Biochemist: The target is a DUF6898 domain-containing protein from Alphaproteobacteria, with this sequence: MSDATGSDDGDWEAIIEFRRIGTALQVIAIDPETGREVSMVGDPRLSRHELGRLAAQKLRYVLTKHADQSNG

The starting design is an 82-residue minibinder: SPVERAVRAAMRALVPIVRALERATERLVRRVPTPRTRRILRIVRYYKGKLTSGVPLTPKQVGRIARGLSNHAADVARIAAQ

Here is the predicted structure of the unmutated complex.
Amino acid sequence: MSDATGSDDGDWEAIIEFRRIGTALQVIAIDPETGREVSMVGDPRLSRHELGRLAAQKLRYVLTKHADQSNG
Amino acid sequence: SPVERAVRAAMRALVPIVRALERATERLVRRVPTPRTRRILRIVRYYKGKLTSGVPLTPKQVGRIARGLSNHAADVARIAAQ
């Protein structure tokens, strides 16, 4: 799967949303192609950009891990 | 370059498609206001933004958008038929 462009990861983007749930901030990442999403509790010390990056990383991991487990 | 021209042509062709899908999805959300239909609308609006922002896209980005639009157009049609 190694690709000389490496751009599959670099070209992929998640949609990032923030939702207030009670006193907590929920950060949601959505894969635009499939509509799959994940959420995490937002660390209040991090910027929205940092929170978005972390949520997108979690989503990418989940998308990859599910594919591996399904094939395994 | 021929690749850059092809990418720009693809983006131009996708704009009316994403705008039509946005209108159809807005109608669907009014009729079927669920988390799923709202998520589809959010995704379609995200794609519209990418296609209309003026920021150049790579061939892979355009391909991802085309696939995503196709997937969600099918979903919108299926839900609308229910």

Where do they meet?

Structural biologist: The target offers a hydrophobic patch, with Ile15 and Ile30 on strands and Pro32 on a loop, bordered by acidic residues including Asp11, Glu13, Glu17, Glu33 and Glu37. The binder faces it with its second and third helices and the loop between them. Every structure and binding outcome here is computed, with nothing measured.

Biochemist: The first step is Tyr46Arg, in the binder's second helix. What happens?

Structural biologist: Predicted binding is far weaker. Tyr46 lies against the target's Ile15 and Pro32 and hydrogen-bonds to its Glu13. With arginine, the binder has no reliable placement. Positive charge might suit Glu13, but it probably cannot replace a ring on that patch.

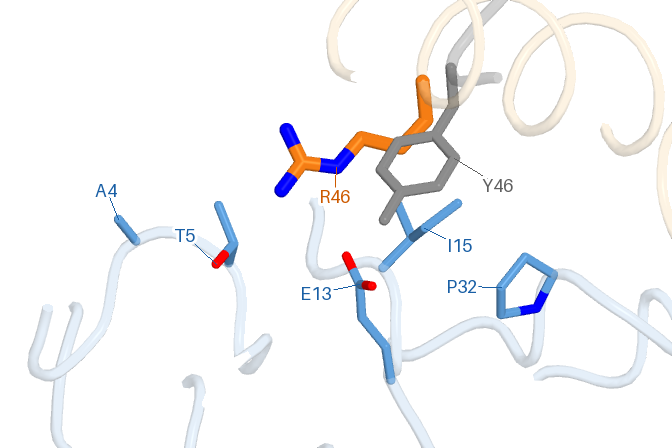
Tyr46Arg, with the old side chain in gray, the new one in orange, and target residues including Glu13, Ile15 and Pro32 in blue. In every panel, a dashed line is a polar contact in that particular model; some don't hold up in repeat predictions, and the text doesn't count them.

Biochemist: What about Arg39Glu with Arg42Leu, in the same helix?

Structural biologist: The modelled interface deteriorates. Arg39 touches target Ile30 and forms a salt bridge with Glu37, whereas Glu39 puts a negative charge beside that acid. Leu42 keeps the contacts with target Ile15 and Glu17 but loses the salt bridge to Glu17. Repulsion is a plausible cause, though this step cannot separate the edits.

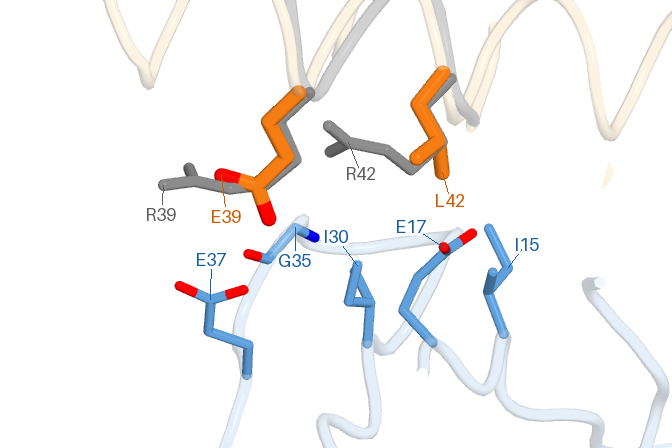
Arg39Glu and Arg42Leu, with target Ile15, Glu17, Ile30 and Glu37.

Biochemist: And Arg67His, in the third helix?

Structural biologist: Predicted affinity is about the same, so the starting design remains the current lead. Histidine still rests against target Glu33, with a hydrogen bond replacing the salt bridge, which may be a fair exchange. Binder Lys60 also loses its contacts with target Asp8 and Asp11.

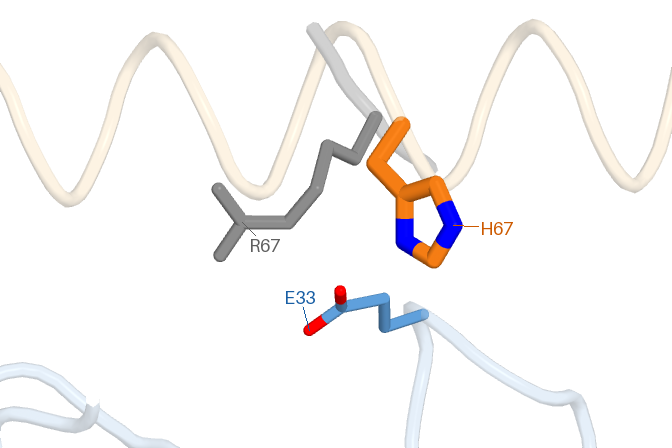
Arg67His beside target Glu33.

Biochemist: How about Tyr47Leu in the second helix, with Thr58Ser in the loop?

Structural biologist: The modelled interface improves, and both edits enter the current lead. Tyr47 sits against target Pro32 and hydrogen-bonds to the backbone there and at Glu33, while Leu47 only grazes Pro32. Ser58 keeps threonine's hydrogen bond to target Asp11 without its packing, and binder Arg64 loses a salt bridge to target Glu33. These losses do not explain the gain, and neither edit can take sole credit.

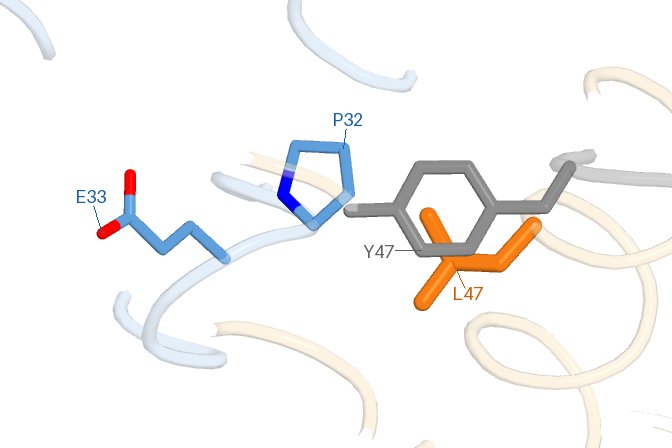
Tyr47Leu with target Pro32 and Glu33.

Biochemist: What does Arg64Met do in the third helix?

Structural biologist: It lowers predicted affinity. Arginine lies against target Trp12, while methionine contacts Pro32 and Glu33 instead. Binder Arg39 also ends up near the target's like-charged Arg19. A long cation probably suits a tryptophan in an acidic loop better than a neutral chain does.

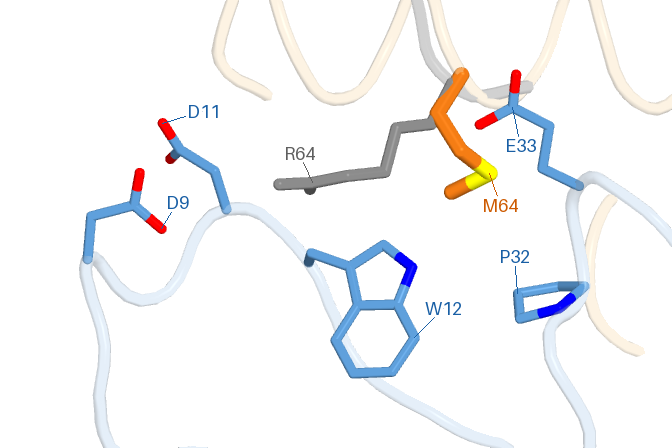
Arg64Met with target Asp9, Asp11, Trp12, Pro32 and Glu33.

Biochemist: Suppose that helix takes Gln61Thr and Gly68Tyr together.

Structural biologist: That design is expected to be a much weaker binder. Thr61 lacks glutamine's steady contact with target Asp11, and Tyr68 presses against target Pro32 and Glu33, which glycine hardly reaches. Binder Ser58 loses its hold on Asp11, as does Arg67 on Glu33, although binder Arg39 and Arg42 gain contacts with target Gly35 and Ile30, respectively. The binder seems to shift, and either edit could be responsible.

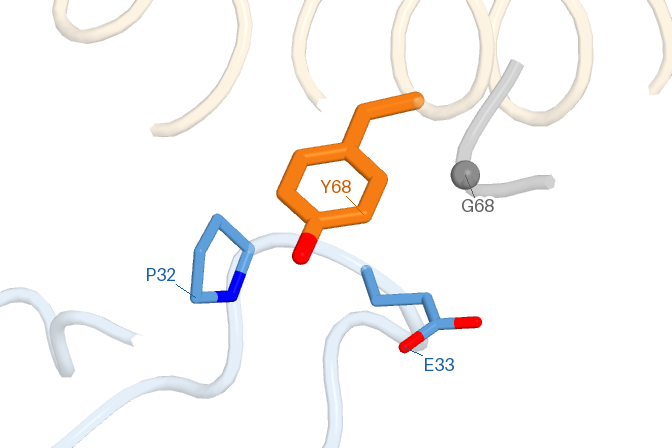
Gly68Tyr beside target Pro32 and Glu33.

Biochemist: How does Tyr46Gln fare?

Structural biologist: Predicted affinity is far lower. Tyrosine's contacts with target Glu13, Ile15 and Pro32 give way to an uncertain arrangement of the chains. Glutamine can form hydrogen bonds, so that ability alone seems insufficient here.

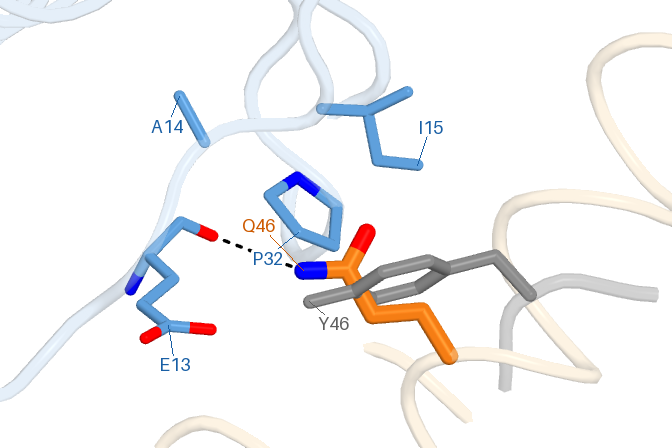
Tyr46Gln with target Glu13, Ala14, Ile15 and Pro32.

Biochemist: And His72Glu, in the third helix?

Structural biologist: The modelled interface deteriorates sharply. His72 hydrogen-bonds to the backbone of target Pro32, and with glutamate no dependable complex emerges. A carboxylate cannot donate a hydrogen bond to a backbone carbonyl, and it brings negative charge to an acidic surface. Both may contribute.

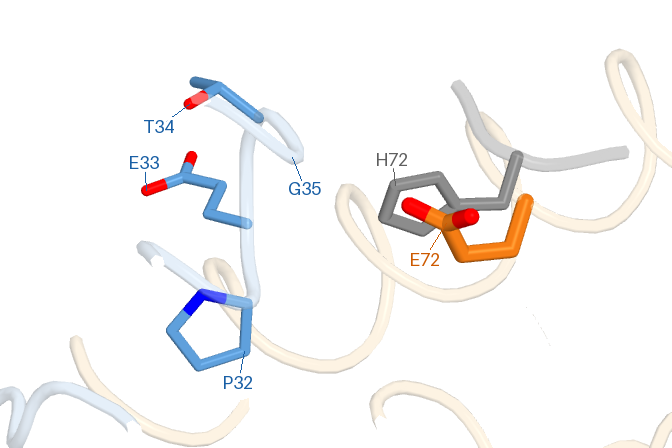
His72Glu with target Pro32, Glu33, Thr34 and Gly35.

Biochemist: What comes of pairing Tyr46Leu with Arg67Lys?

Structural biologist: Predicted binding is much weaker. The current lead has Tyr46 on the hydrophobic patch and Arg67 paired with target Glu33, but the variant's position is too uncertain to assign contacts. Lysine keeps the charge, so I suspect the lost ring, although neither edit is isolated.

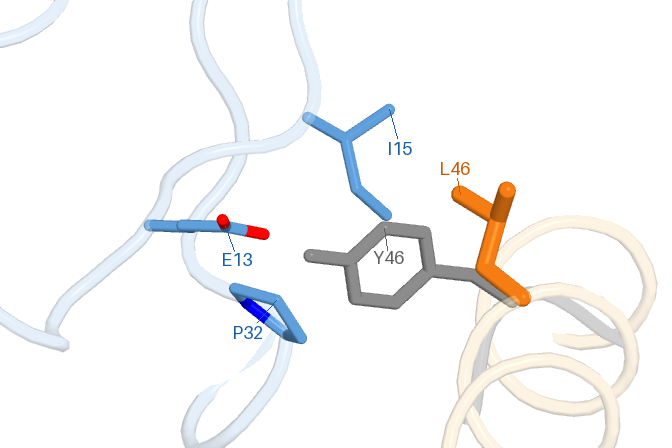
Tyr46Leu, with the variant laid onto the earlier design's pose, beside target Glu13, Ile15 and Pro32.

Biochemist: And Tyr46Lys with Arg67Lys?

Structural biologist: This too is expected to be a far weaker binder. No trustworthy placement shows what becomes of the contacts with target Glu13, Ile15, Pro32 and Glu33. Lysine at binder position 46 offers no flat face, which fits the earlier steps, but the second edit could contribute.

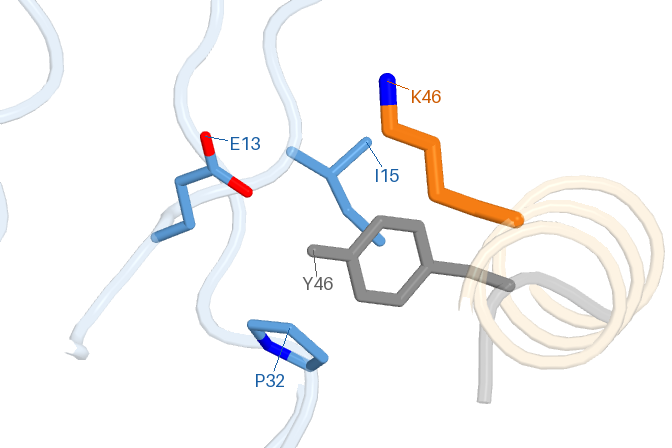
Tyr46Lys with target Glu13, Ile15 and Pro32.

Biochemist: What about Tyr46His?

Structural biologist: Predicted binding is essentially unchanged, and the current lead keeps tyrosine. Histidine reproduces both the hydrogen bond to target Glu13 and the packing against Ile15 and Pro32. A smaller aromatic ring can apparently do the same job.

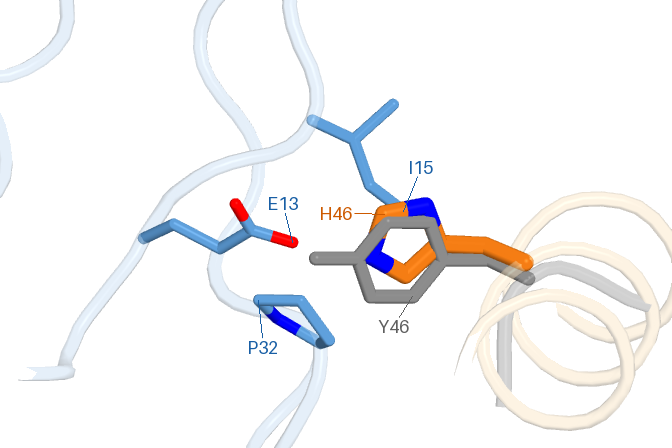
Tyr46His beside target Glu13, Ile15 and Pro32.

Biochemist: And Tyr46Trp?

Structural biologist: Predicted affinity is higher, so Trp46 joins Leu47 and Ser58 in the current lead. The hydrogen bond to target Glu13 goes, and tryptophan lies against that residue as well as Ile15 and Pro32. This suggests that a broad aromatic face matters more here than the hydrogen bond.

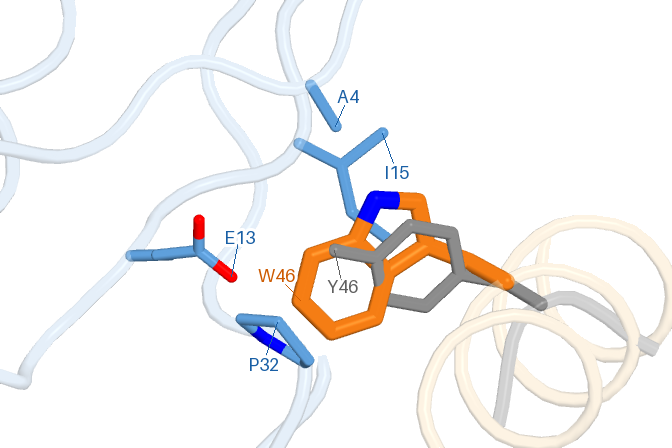
Tyr46Trp with target Ala4, Glu13, Ile15 and Pro32.

Biochemist: Back in the binder's loop, what does Ser58Gln do?

Structural biologist: The modelled interface deteriorates. Serine hydrogen-bonds to target Asp11, while glutamine finds no consistent partner. Its longer, neutral side chain may be harder to hold in place against that acid.

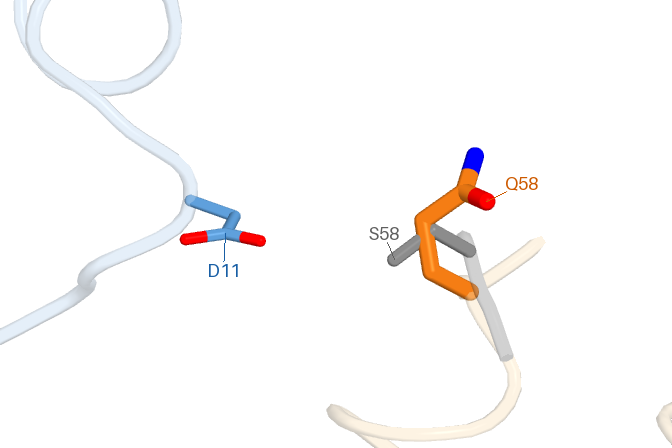
Ser58Gln beside target Asp11.

Biochemist: How does Gln61Val turn out?

Structural biologist: Predicted binding is far weaker. Both side chains touch target Asp11, so the contacts do not explain it. Valine, like the earlier threonine, branches next to the backbone and tends to suit helices poorly, which is one possible reason.

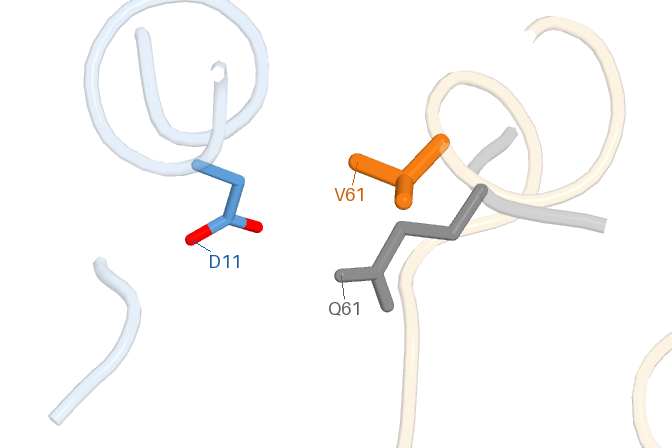
Gln61Val beside target Asp11.

Biochemist: What if the edit is Ser58Asp?

Structural biologist: Predicted affinity is lower. The hydrogen bond to target Asp11 is replaced by a close approach of negative charges, which probably repel each other.

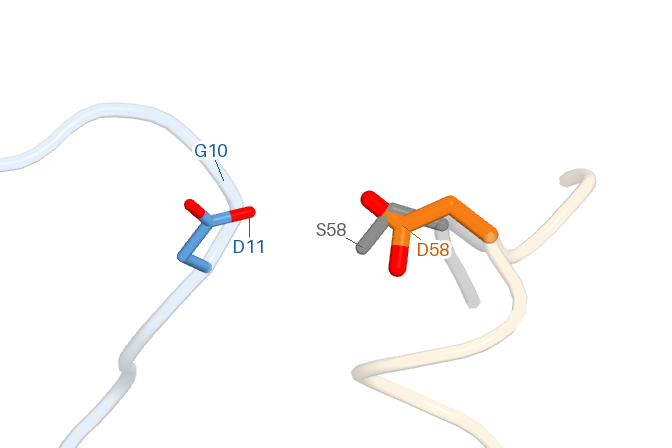
Ser58Asp with target Gly10 and Asp11.

Biochemist: And Gln61Trp together with Arg64His?

Structural biologist: The result is expected to be a weaker binder. Trp61 keeps the contact with target Asp11 and also reaches Trp12 and Glu13. His64 hydrogen-bonds to target Glu33, giving up arginine's packing against Trp12 and its proximity to the target's like-charged Arg60. The new contacts apparently fail to make up for what is lost, but the cost cannot be assigned to either edit.

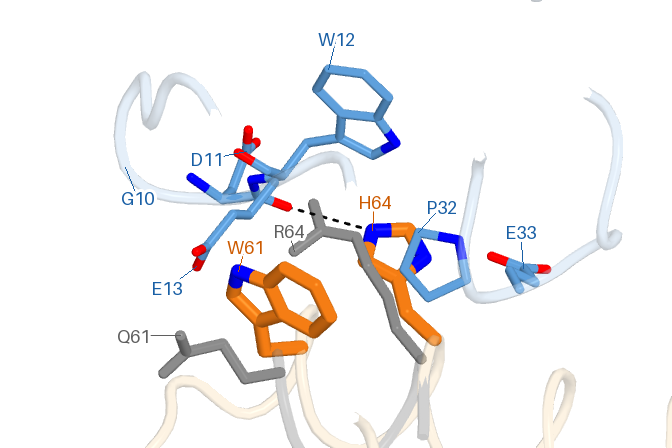
Gln61Trp and Arg64His, with target Asp11, Trp12, Glu13 and Glu33.

Biochemist: What happens with Ser58Lys?

Structural biologist: Predicted affinity holds about level, and serine stays in the current lead. Lysine lies against target Asp11 and forms a salt bridge in place of the hydrogen bond. Either kind of favorable pairing with that acid seems acceptable.

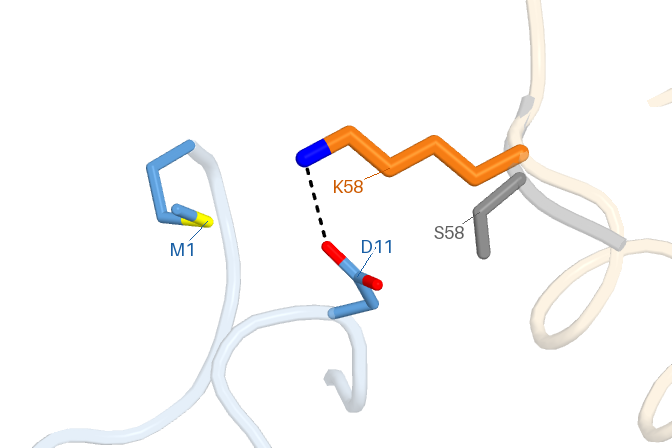
Ser58Lys with target Met1 and Asp11.

Biochemist: How about Arg42Leu on its own?

Structural biologist: Predicted binding is stronger, and the current lead takes the edit. Leucine gives up the salt bridge to target Glu17 but still touches it, and adds contact with Ile15. It probably helps cover the hydrophobic patch. This also points to Arg39Glu as the harmful part of the earlier pair, although the binder has since changed elsewhere.

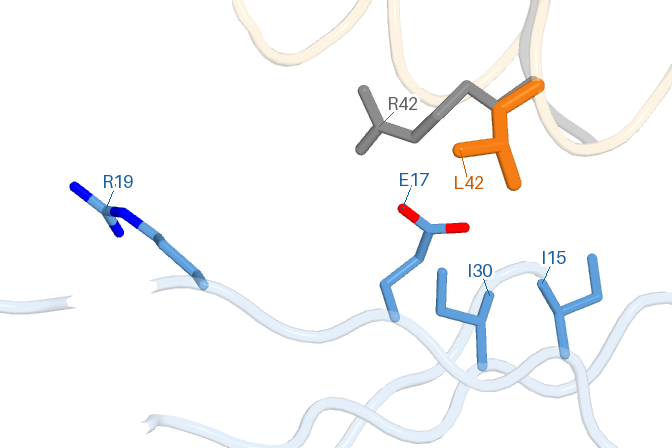
Arg42Leu with target Ile15, Glu17, Arg19 and Ile30.

Biochemist: And Lys60Arg, in the third helix?

Structural biologist: The modelled interface is about as good as before, so lysine stays. Lys60 forms a salt bridge with target Asp9, whereas arginine only brushes Asp8 and Asp11. Binder Arg64 loses its own bridge to Asp9 too, which suggests that these particular pairings add little.

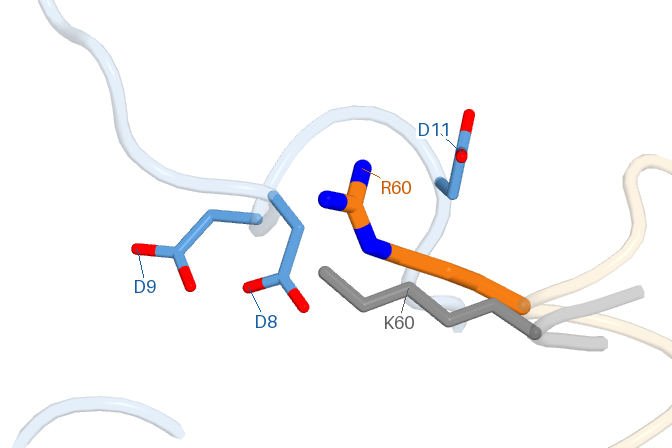
Lys60Arg with target Asp8, Asp9 and Asp11.

Biochemist: Which design is best overall?

Structural biologist: The one carrying Arg42Leu, Tyr46Trp, Tyr47Leu and Thr58Ser. Its interface is confidently modelled, and its predicted binding is far stronger than the starting design's. Its sequence is: SPVERAVRAAMRALVPIVRALERATERLVRRVPTPRTRRILLIVRWLKGKLTSGVPLSPKQVGRIARGLSNHAADVARIAAQ

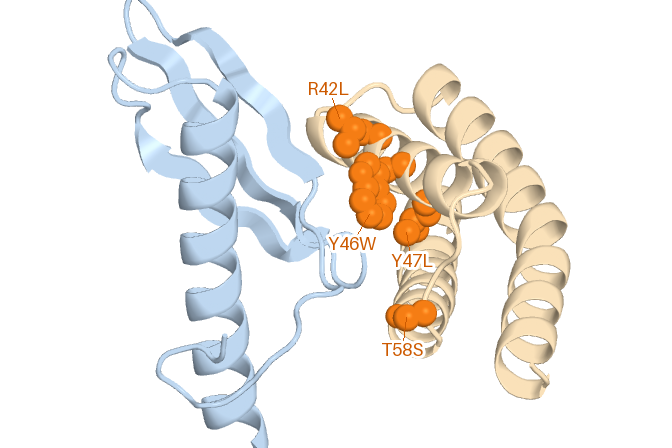
The whole final complex, with the target in pale blue, the binder in pale orange, and side chains that differ from the start as orange spheres.

Biochemist: So what does this target want from a binder?

Structural biologist: The predictions favor a hydrophobic center on the binder's second helix. Position 46 calls for an aromatic ring over target Ile15 and Pro32, with tryptophan the best of those tried. Binder Leu42 adds cover beside it, and Ile43, which is never edited, touches target Ile15, Ile30 and Pro32.

Around that center, they favor positive charges and hydrogen-bond donors. Binder Arg39 pairs with target Glu37, binder Gln61 meets target Asp11, binder Arg64 rests on target Trp12, and binder His72 bonds to the target's backbone at Pro32. The binder's Lys50 and Asn71 also make polar contacts, though their importance is untested. There is some freedom: serine or lysine serves at binder position 58, lysine or arginine at 60, and arginine or histidine at 67. Leu47 is supported only in combination with Ser58.

The predictions argue against a nonaromatic residue at binder position 46, branching next to the backbone at 61, glutamine at 58 and replacing Arg64. Bulk at 68 is suspect, though never tried alone. They also disfavor acids facing this acidic surface, at 58, at 72 and probably at 39.